# A minibinder at the surface of a sulfotransferase

The starting design was a 64-residue minibinder whose two helices and connecting loop all lay against the target, a sulfotransferase family protein. Structures were computed and each mutation's effect was inferred from how the predicted interface scored; nothing was measured.

Target: MTRPLRLSVWSGPRNVSTALMYSFRERADTTVVDEPLYGHYLRVSGAPHPGRDEVLASMDTDGERVVREVLLGDYAAPVVMFKNMAHHLVGLERAFLGELTNVLLTRDPYDMLPSLAQRLPEPTLRDTGLTEQVALLEFVLERGQEPVVIDAKALLQDPEGVLRAVCRRLGLPFDPAMLAWPAGPKPEDGVWARHWYANVHRSSTFAPYTPKADPLPAHLTPLLEVCAPLYERLAAYAVSPER

Starting design: QKMSSEEMKEMRKKMFKENYSMFLWYYMDNDDDGEIDDEDFEEQFKLFKEEFMKMMEEMMEAMQ

Computed backbone of the complex, before any changes:
Amino acid sequence: MTRPLRLSVWSGPRNVSTALMYSFRERADTTVVDEPLYGHYLRVSGAPHPGRDEVLASMDTDGERVVREVLLGDYAAPVVMFKNMAHHLVGLERAFLGELTNVLLTRDPYDMLPSLAQRLPEPTLRDTGLTEQVALLEFVLERGQEPVVIDAKALLQDPEGVLRAVCRRLGLPFDPAMLAWPAGPKPEDGVWARHWYANVHRSSTFAPYTPKADPLPAHLTPLLEVCAPLYERLAAYAVSPER
Amino acid sequence: QKMSSEEMKEMRKKMFKENYSMFLWYYMDNDDDGEIDDEDFEEQFKLFKEEFMKMMEEMMEAMQ
């Protein structure tokens, strides 16, 4: 059995990471794994998420064992794609990231912050996840890897063009099957999907990008100014759509 | 050593804000730039609050 290409996709809020997992799932050469470190994260952090007991009962909560046996494990498919979150790395040594092909999914804070503020009116830089994404980018760059970055706006504006560019960077053929998936739950979904995936379960394609009609609320301007250079650092590595 | 009532209140507030932020992160990751379903969000937020209260009770018991 040849060693798979191990893709790890790291995301933050409003980044469409589950839709991207469903896209990759449609490739005949790819298996997907939904957030294998989530049980470890819930155990270590105590985070009071809906469905927490079900996750803890059903997943391996030993993060080092999950790294060894799942993230670095063997797969029959030539590609395995992990949907991951950087904050799930709590308490883990990060050297194993060098064994993964890292993909970062990021979002322009001009689009993200108004949505975040609807439910968190006074967001902070920590609430954006951008510092964690930049830290991950710099960690893998220091270890000689240039990660693939996907800008969520660009992906939604031109899914085919962005996915072609991503596949080229990954050494994979583009597969038009990636542009659509059946609606509904997937066998690969974590047990938490009934709490989090209602919207994406109704989808069958990437949602069309909708530009923001209103200006950024004035109270968010200082946060945007802090976020912008962090986003620009990530965006410097973003793929440009191909046609 | 036991914390004052005011220190407990401030800790609870800080913990709620931090945990709510991470809950919201998780919830919104799957929104695909569509509109948030208010009914679904309120259902999950209610469950989050129940889990948060359970966490606080367990923490209080461990401090005794």

On binder helix 1, Phe23, Tyr26 and Tyr27 gathered around target Trp196. The loop's aspartates paired with target Arg14, Lys83, Arg107 and Arg202, while helix 2 covered target Pro48 and Pro50. Each round mutated the template, the best binder so far, and mutations were carried forward only where stated.

## The helices and their connecting loop

In round 1, M28R and N30G weakened predicted binding. Binder Met28 had rested against target Arg14, Ser115 and Leu116, whereas arginine kept only Arg14, a probably repulsive neighbor. Glycine also gave up the hydrogen bond from binder Asn30 to target Thr18.

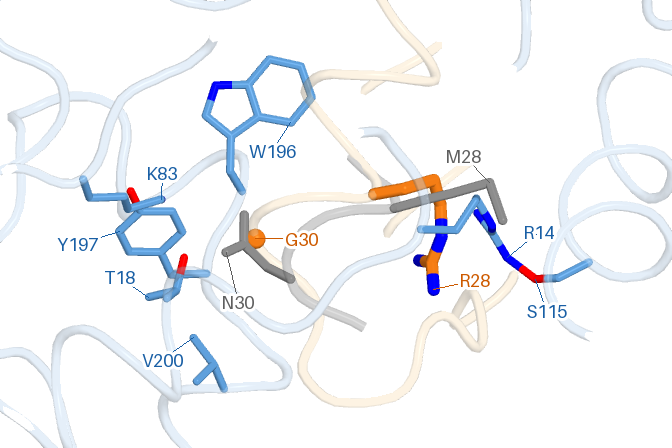
M28R and N30G near target Arg14, Thr18 and Ser115, with old side chains gray, new ones orange and target residues blue. Each close-up shows one of several predicted models, with close polar atoms joined by dashes; the text counts only contacts that most of the models share.

Round 2 made F41I and E51Y, and the predicted effect was strongly negative. On helix 2, Phe41 had lain against target Arg119, and Glu51 against target Pro48. The variant could not be placed reliably, so its contacts offered no explanation.

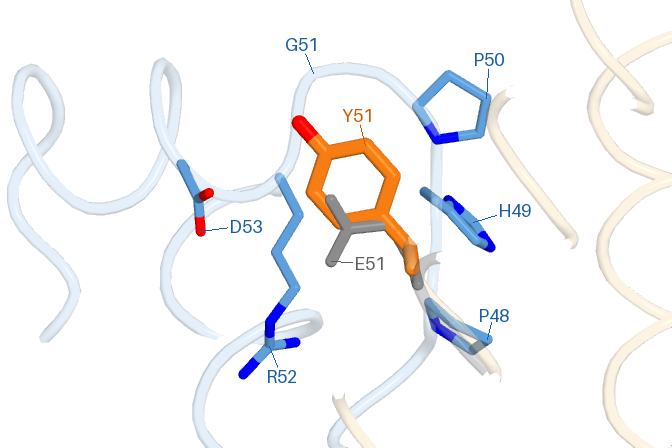
E51Y beside target Pro48, Pro50 and Asp53.

The M22Q and D40K variant of round 3 scored below the template. Binder position 22 traded packing on target His87 for a hydrogen bond to target Tyr41, and binder Lys40 met target Ala198. Binder Phe48 left target Pro50, so lost packing may have outweighed the new contacts.

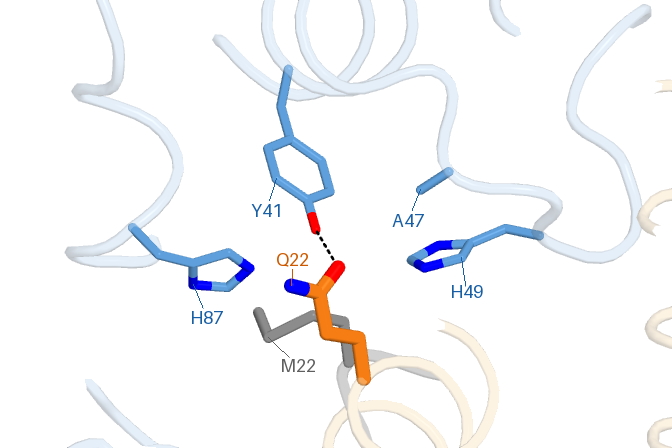
M22Q among target Tyr41, His49 and His87.

With D33G and Q44E in round 4, predicted affinity was higher. Glycine removed a salt bridge to target Arg107, while binder Glu44 preserved the hydrogen bond to target His195. Binder Asp32 gained a backbone hydrogen bond with target Ala207, and binder Asp40 a salt bridge with target Arg202, perhaps because a more flexible loop could resettle. Both mutations entered the template.

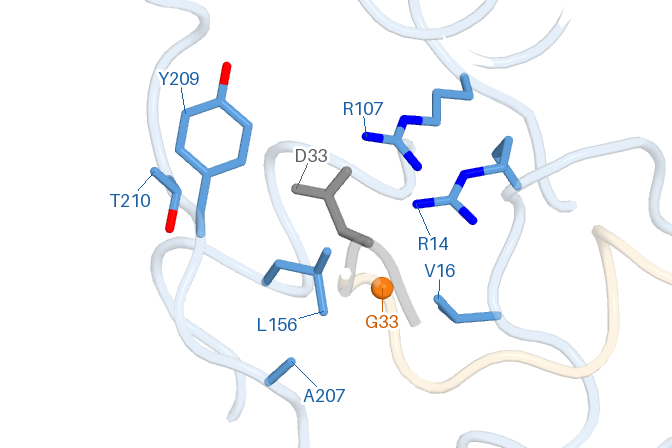
D33G near target Arg107, Leu156 and Ala207.

Round 5 combined M22L and F48Y, which lowered predicted affinity. Binder Leu22 lost methionine's contact with target His87 and only grazed the surface. Binder Tyr48 still covered target Pro48 and Pro50, making position 22 the likelier cause, though it was not tested alone.

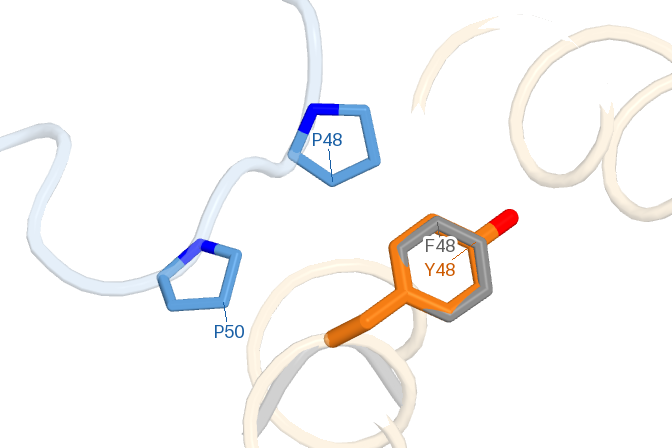
F48Y against target Pro48 and Pro50.

Round 6 introduced K9E, K17R, M22D and D32Q, and predicted binding was stronger. Binder Arg17 formed a salt bridge with target Asp127 and a hydrogen bond to the backbone of target Glu122, where lysine had hardly engaged. Binder Asp22 hydrogen-bonded to target Tyr41, His49 and His87, all potential donors to a carboxylate. In the loop, Gln32 gave up target Asn199 and Ser203 but reached target Val16, Phe206 and the Thr205 backbone. Position 9 made no lasting contact. All four mutations were kept, their individual contributions unresolved.

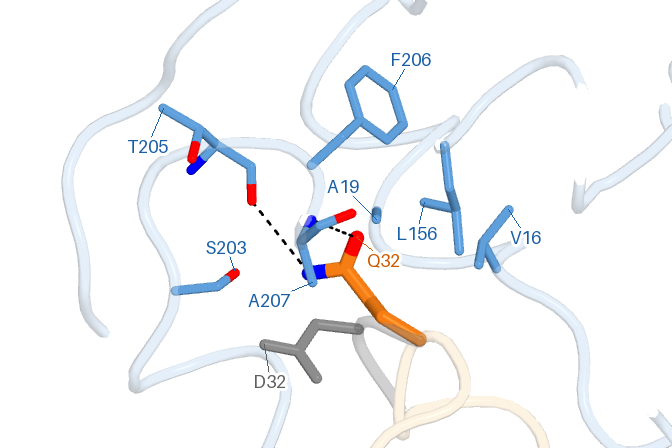
D32Q among target Val16, Thr205, Phe206 and Ala207.

## The face toward target Pro48 and Pro50

F23V and I36R, in round 7, scored far below the template. Binder Phe23 had spanned target Pro50 and Trp196; the smaller valine touched target His49 and Trp196 but missed the proline. Binder position 36 moved from packing on target Arg119 to bonding with target Asn199, placing a positive charge near target Arg202.

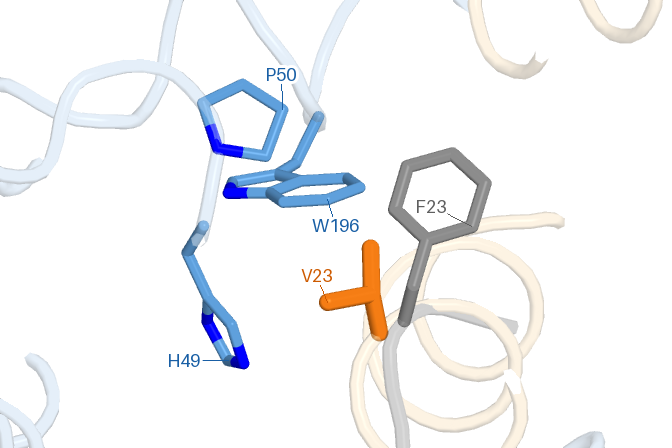
F23V beside target His49, Pro50 and Trp196.

Round 8 paired F23I with E51M, and predicted binding was much weaker. Like valine, binder Ile23 missed target Pro50, and binder Tyr26 again lost its hydrogen bond to target His87. Binder Met51 broadened its packing along target Pro48 to Arg52. The two rounds suggested that position 23 needed the ring's reach.

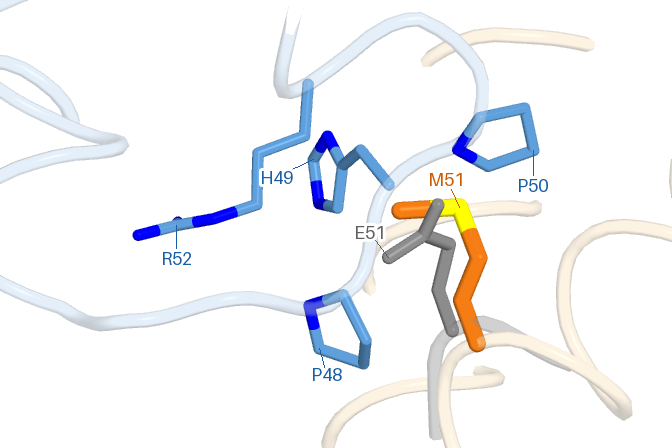
E51M along target Pro48, His49, Pro50 and Arg52.

## The acidic loop and helix 2

In round 9, G33D and E44N had a large negative predicted effect. The restored binder Asp33 did not recover its salt bridge to target Arg107. Binder Asn44 lost the hydrogen bond to target His195, probably because it is shorter than glutamine and glutamate, which had both made it.

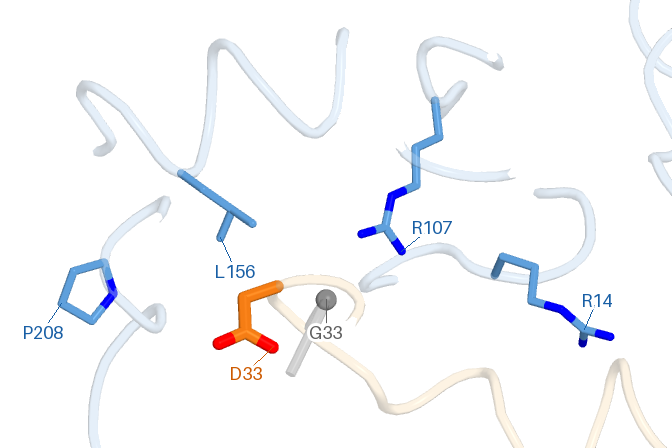
G33D near target Arg14, Arg107 and Leu156.

The round 10 variant, D31A with F48L, was far inferior by the score. Alanine removed binder Asp31's salt bridge to target Arg14, and binder Leu48 touched target Pro50 and His195 but no longer Pro48. The binder also shifted, separating its Tyr20 from target Arg119.

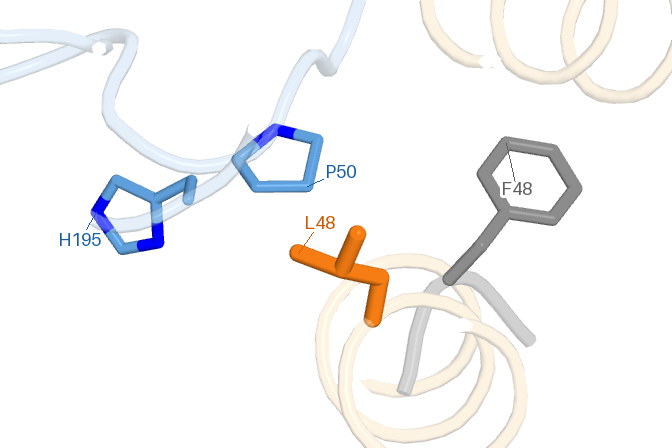
F48L near target Pro50 and His195, with the old binder laid onto the new pose.

Round 11 brought D29K, D31Y, G33Q and I36E, and predicted affinity was much lower. The mutations removed the carboxylates that had paired with target Lys83 and Arg14, along with the isoleucine beside target Arg119. Lost charge pairing was a plausible cause, but no dependable pose emerged to confirm it.

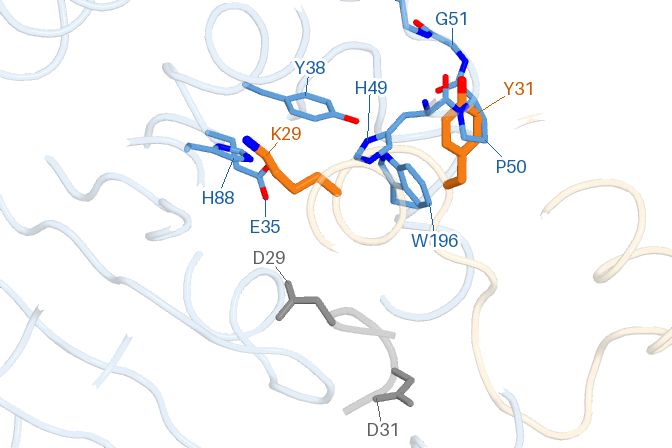
D29K and D31Y laid onto the earlier design's pose, with target Glu35, His49 and Trp196.

D29E, D31M, E51P and F52Y together scored far below the template in round 12. Binder Glu29 kept the hydrogen bond to target Ser17 but not the salt bridge to target Lys83, and binder Met31 could not pair with target Arg14. Proline may also have distorted helix 2, where Glu44 lost its bond to target His195 and Tyr52 only brushed target Pro48.

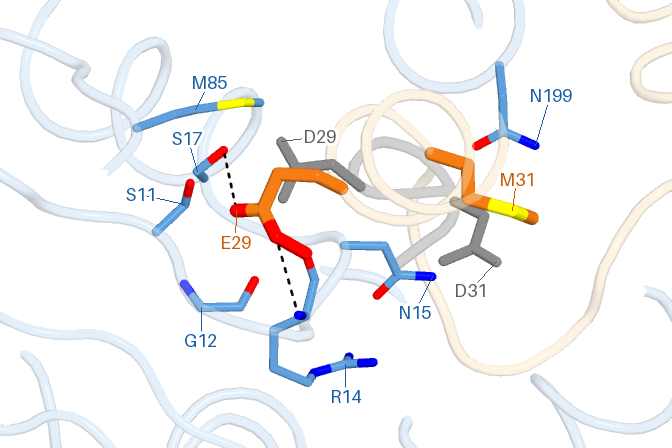
D29E and D31M near target Arg14, Ser17, Met85 and Asn199.

## The center of helix 1 and its flanks

Round 13 made W25D and Y27M, and the predicted effect was positive. Binder Trp25 had touched target Gly12, Pro13, His87 and Gly129, of which aspartate retained only Pro13. Binder Met27 stayed on target Trp196, and the backbone of binder Asn30 gained a hydrogen bond to target Asn199. With packing reduced overall, the contacts did not readily explain the gain. Both mutations joined the template.

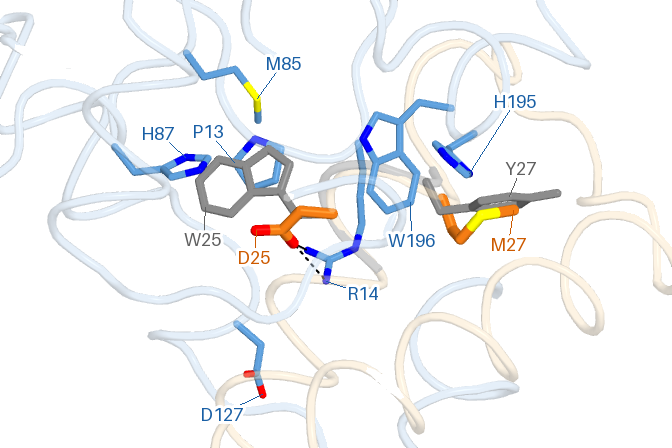
W25D and Y27M near target Pro13, His87 and Trp196.

After D22W and Y26H in round 14, predicted binding was weaker. Binder Trp22 leaned on target Arg126 instead of hydrogen-bonding to target Tyr41 and His49. Binder His26 preserved tyrosine's packing but lost the bond to target His87, so either mutation could have weakened this polar network.

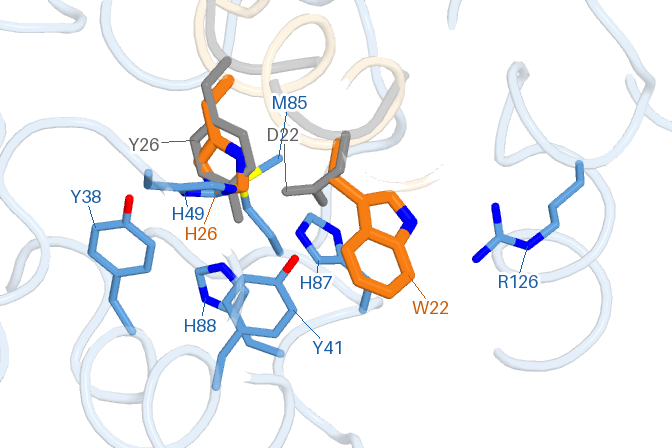
Y26H and D22W among target Tyr41, His49, His87 and Arg126.

In round 15, N19M and D22T gave much lower predicted affinity. Binder Met19 left target Pro48, and binder Thr22 made neither of aspartate's hydrogen bonds. Nearby, binder Tyr26 lost target Met85 and His87, suggesting that the disturbance spread along the helix.

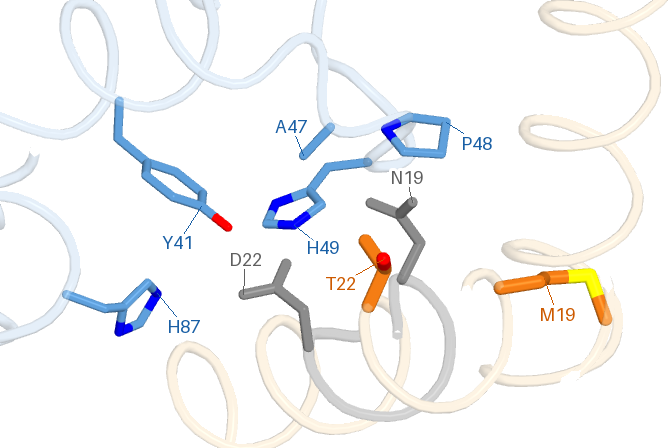
D22T and N19M near target Tyr41, Pro48 and His49.

Round 16 combined Y26W, G33T, I36K and E51I, and was far inferior by the score. Binder Trp26 packed widely but lacked tyrosine's hydrogen bonds to target His87 and His88. Binder Lys36 gained a backbone bond to target Arg119, and binder Ile51 kept only target Pro48. Binder Asp29 and Asn30 lost hydrogen bonds, possibly because replacing Gly33 constrained the loop.

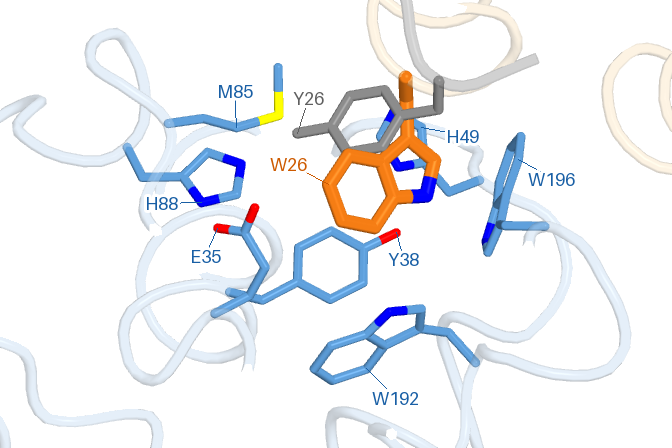
Y26W among target Tyr38, Met85, His88 and Trp196.

For D31Y, E44K, E51L and F52Y in round 17, the predicted effect was strongly negative. The binder sat differently, with Tyr31 meeting target Thr131 and Glu132 in place of aspartate's salt bridge, by then to target Arg107. The mutated helix 2 residues all disengaged, abandoning their contacts with target His195 and Pro48.

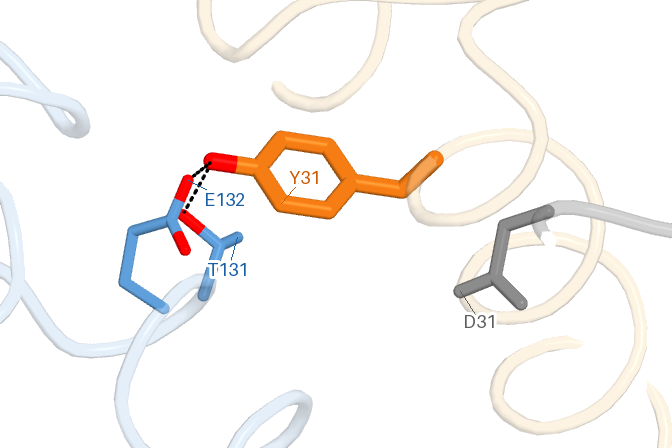
D31Y beside target Thr131 and Glu132, with the old binder laid onto the new pose.

## The whole interface

The best design came from round 13 and carried K9E, K17R, M22D, W25D, Y27M, D32Q, D33G and Q44E. It scored far above the starting design, with a confidently predicted interface.

Final design: QKMSSEEMEEMRKKMFRENYSDFLDYMMDNDQGGEIDDEDFEEEFKLFKEEFMKMMEEMMEAMQ

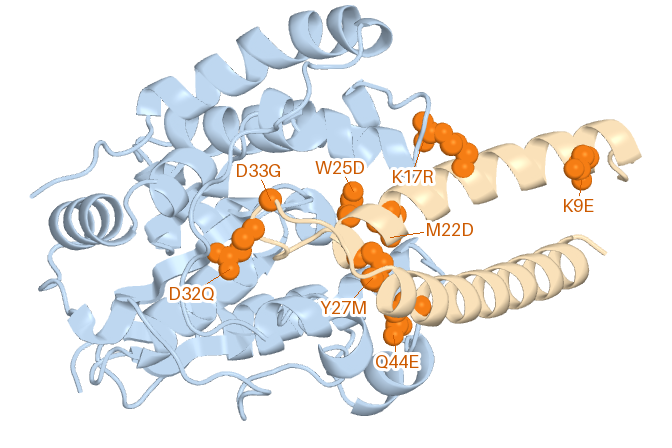
The final complex, with the target pale blue, the binder pale orange and side chains that differ from the start as orange spheres.

Because mutations always came in groups, preferences at single positions remained inferences. On binder helix 1, the predictions favored Arg17 opposite target Asp127, a phenyl ring at 23 spanning target Pro50 and Trp196, and Met28 against target Arg14 and Leu116. They also favored Asp22 and Tyr26 as hydrogen-bond partners for the target's Tyr41, His49, His87 and His88. Large aromatics were dispensable at binder positions 25 and 27.

In the binder loop, the favored pattern was aspartate at 29 and 31, hydrogen-bonding amides at 30 and 32, and glycine at 33. On helix 2, it was acids at 38 and 40 facing target arginines, a polar side chain at 44 long enough to reach target His195, and phenylalanines at 41, 48 and 52 against target Arg119, Pro48 and Pro50.

The predictions disfavored variants that shrank binder Phe23, replaced Asp22, Asp29 or Asp31, put proline in helix 2, or brought positive charge close to target Arg14 or Arg202.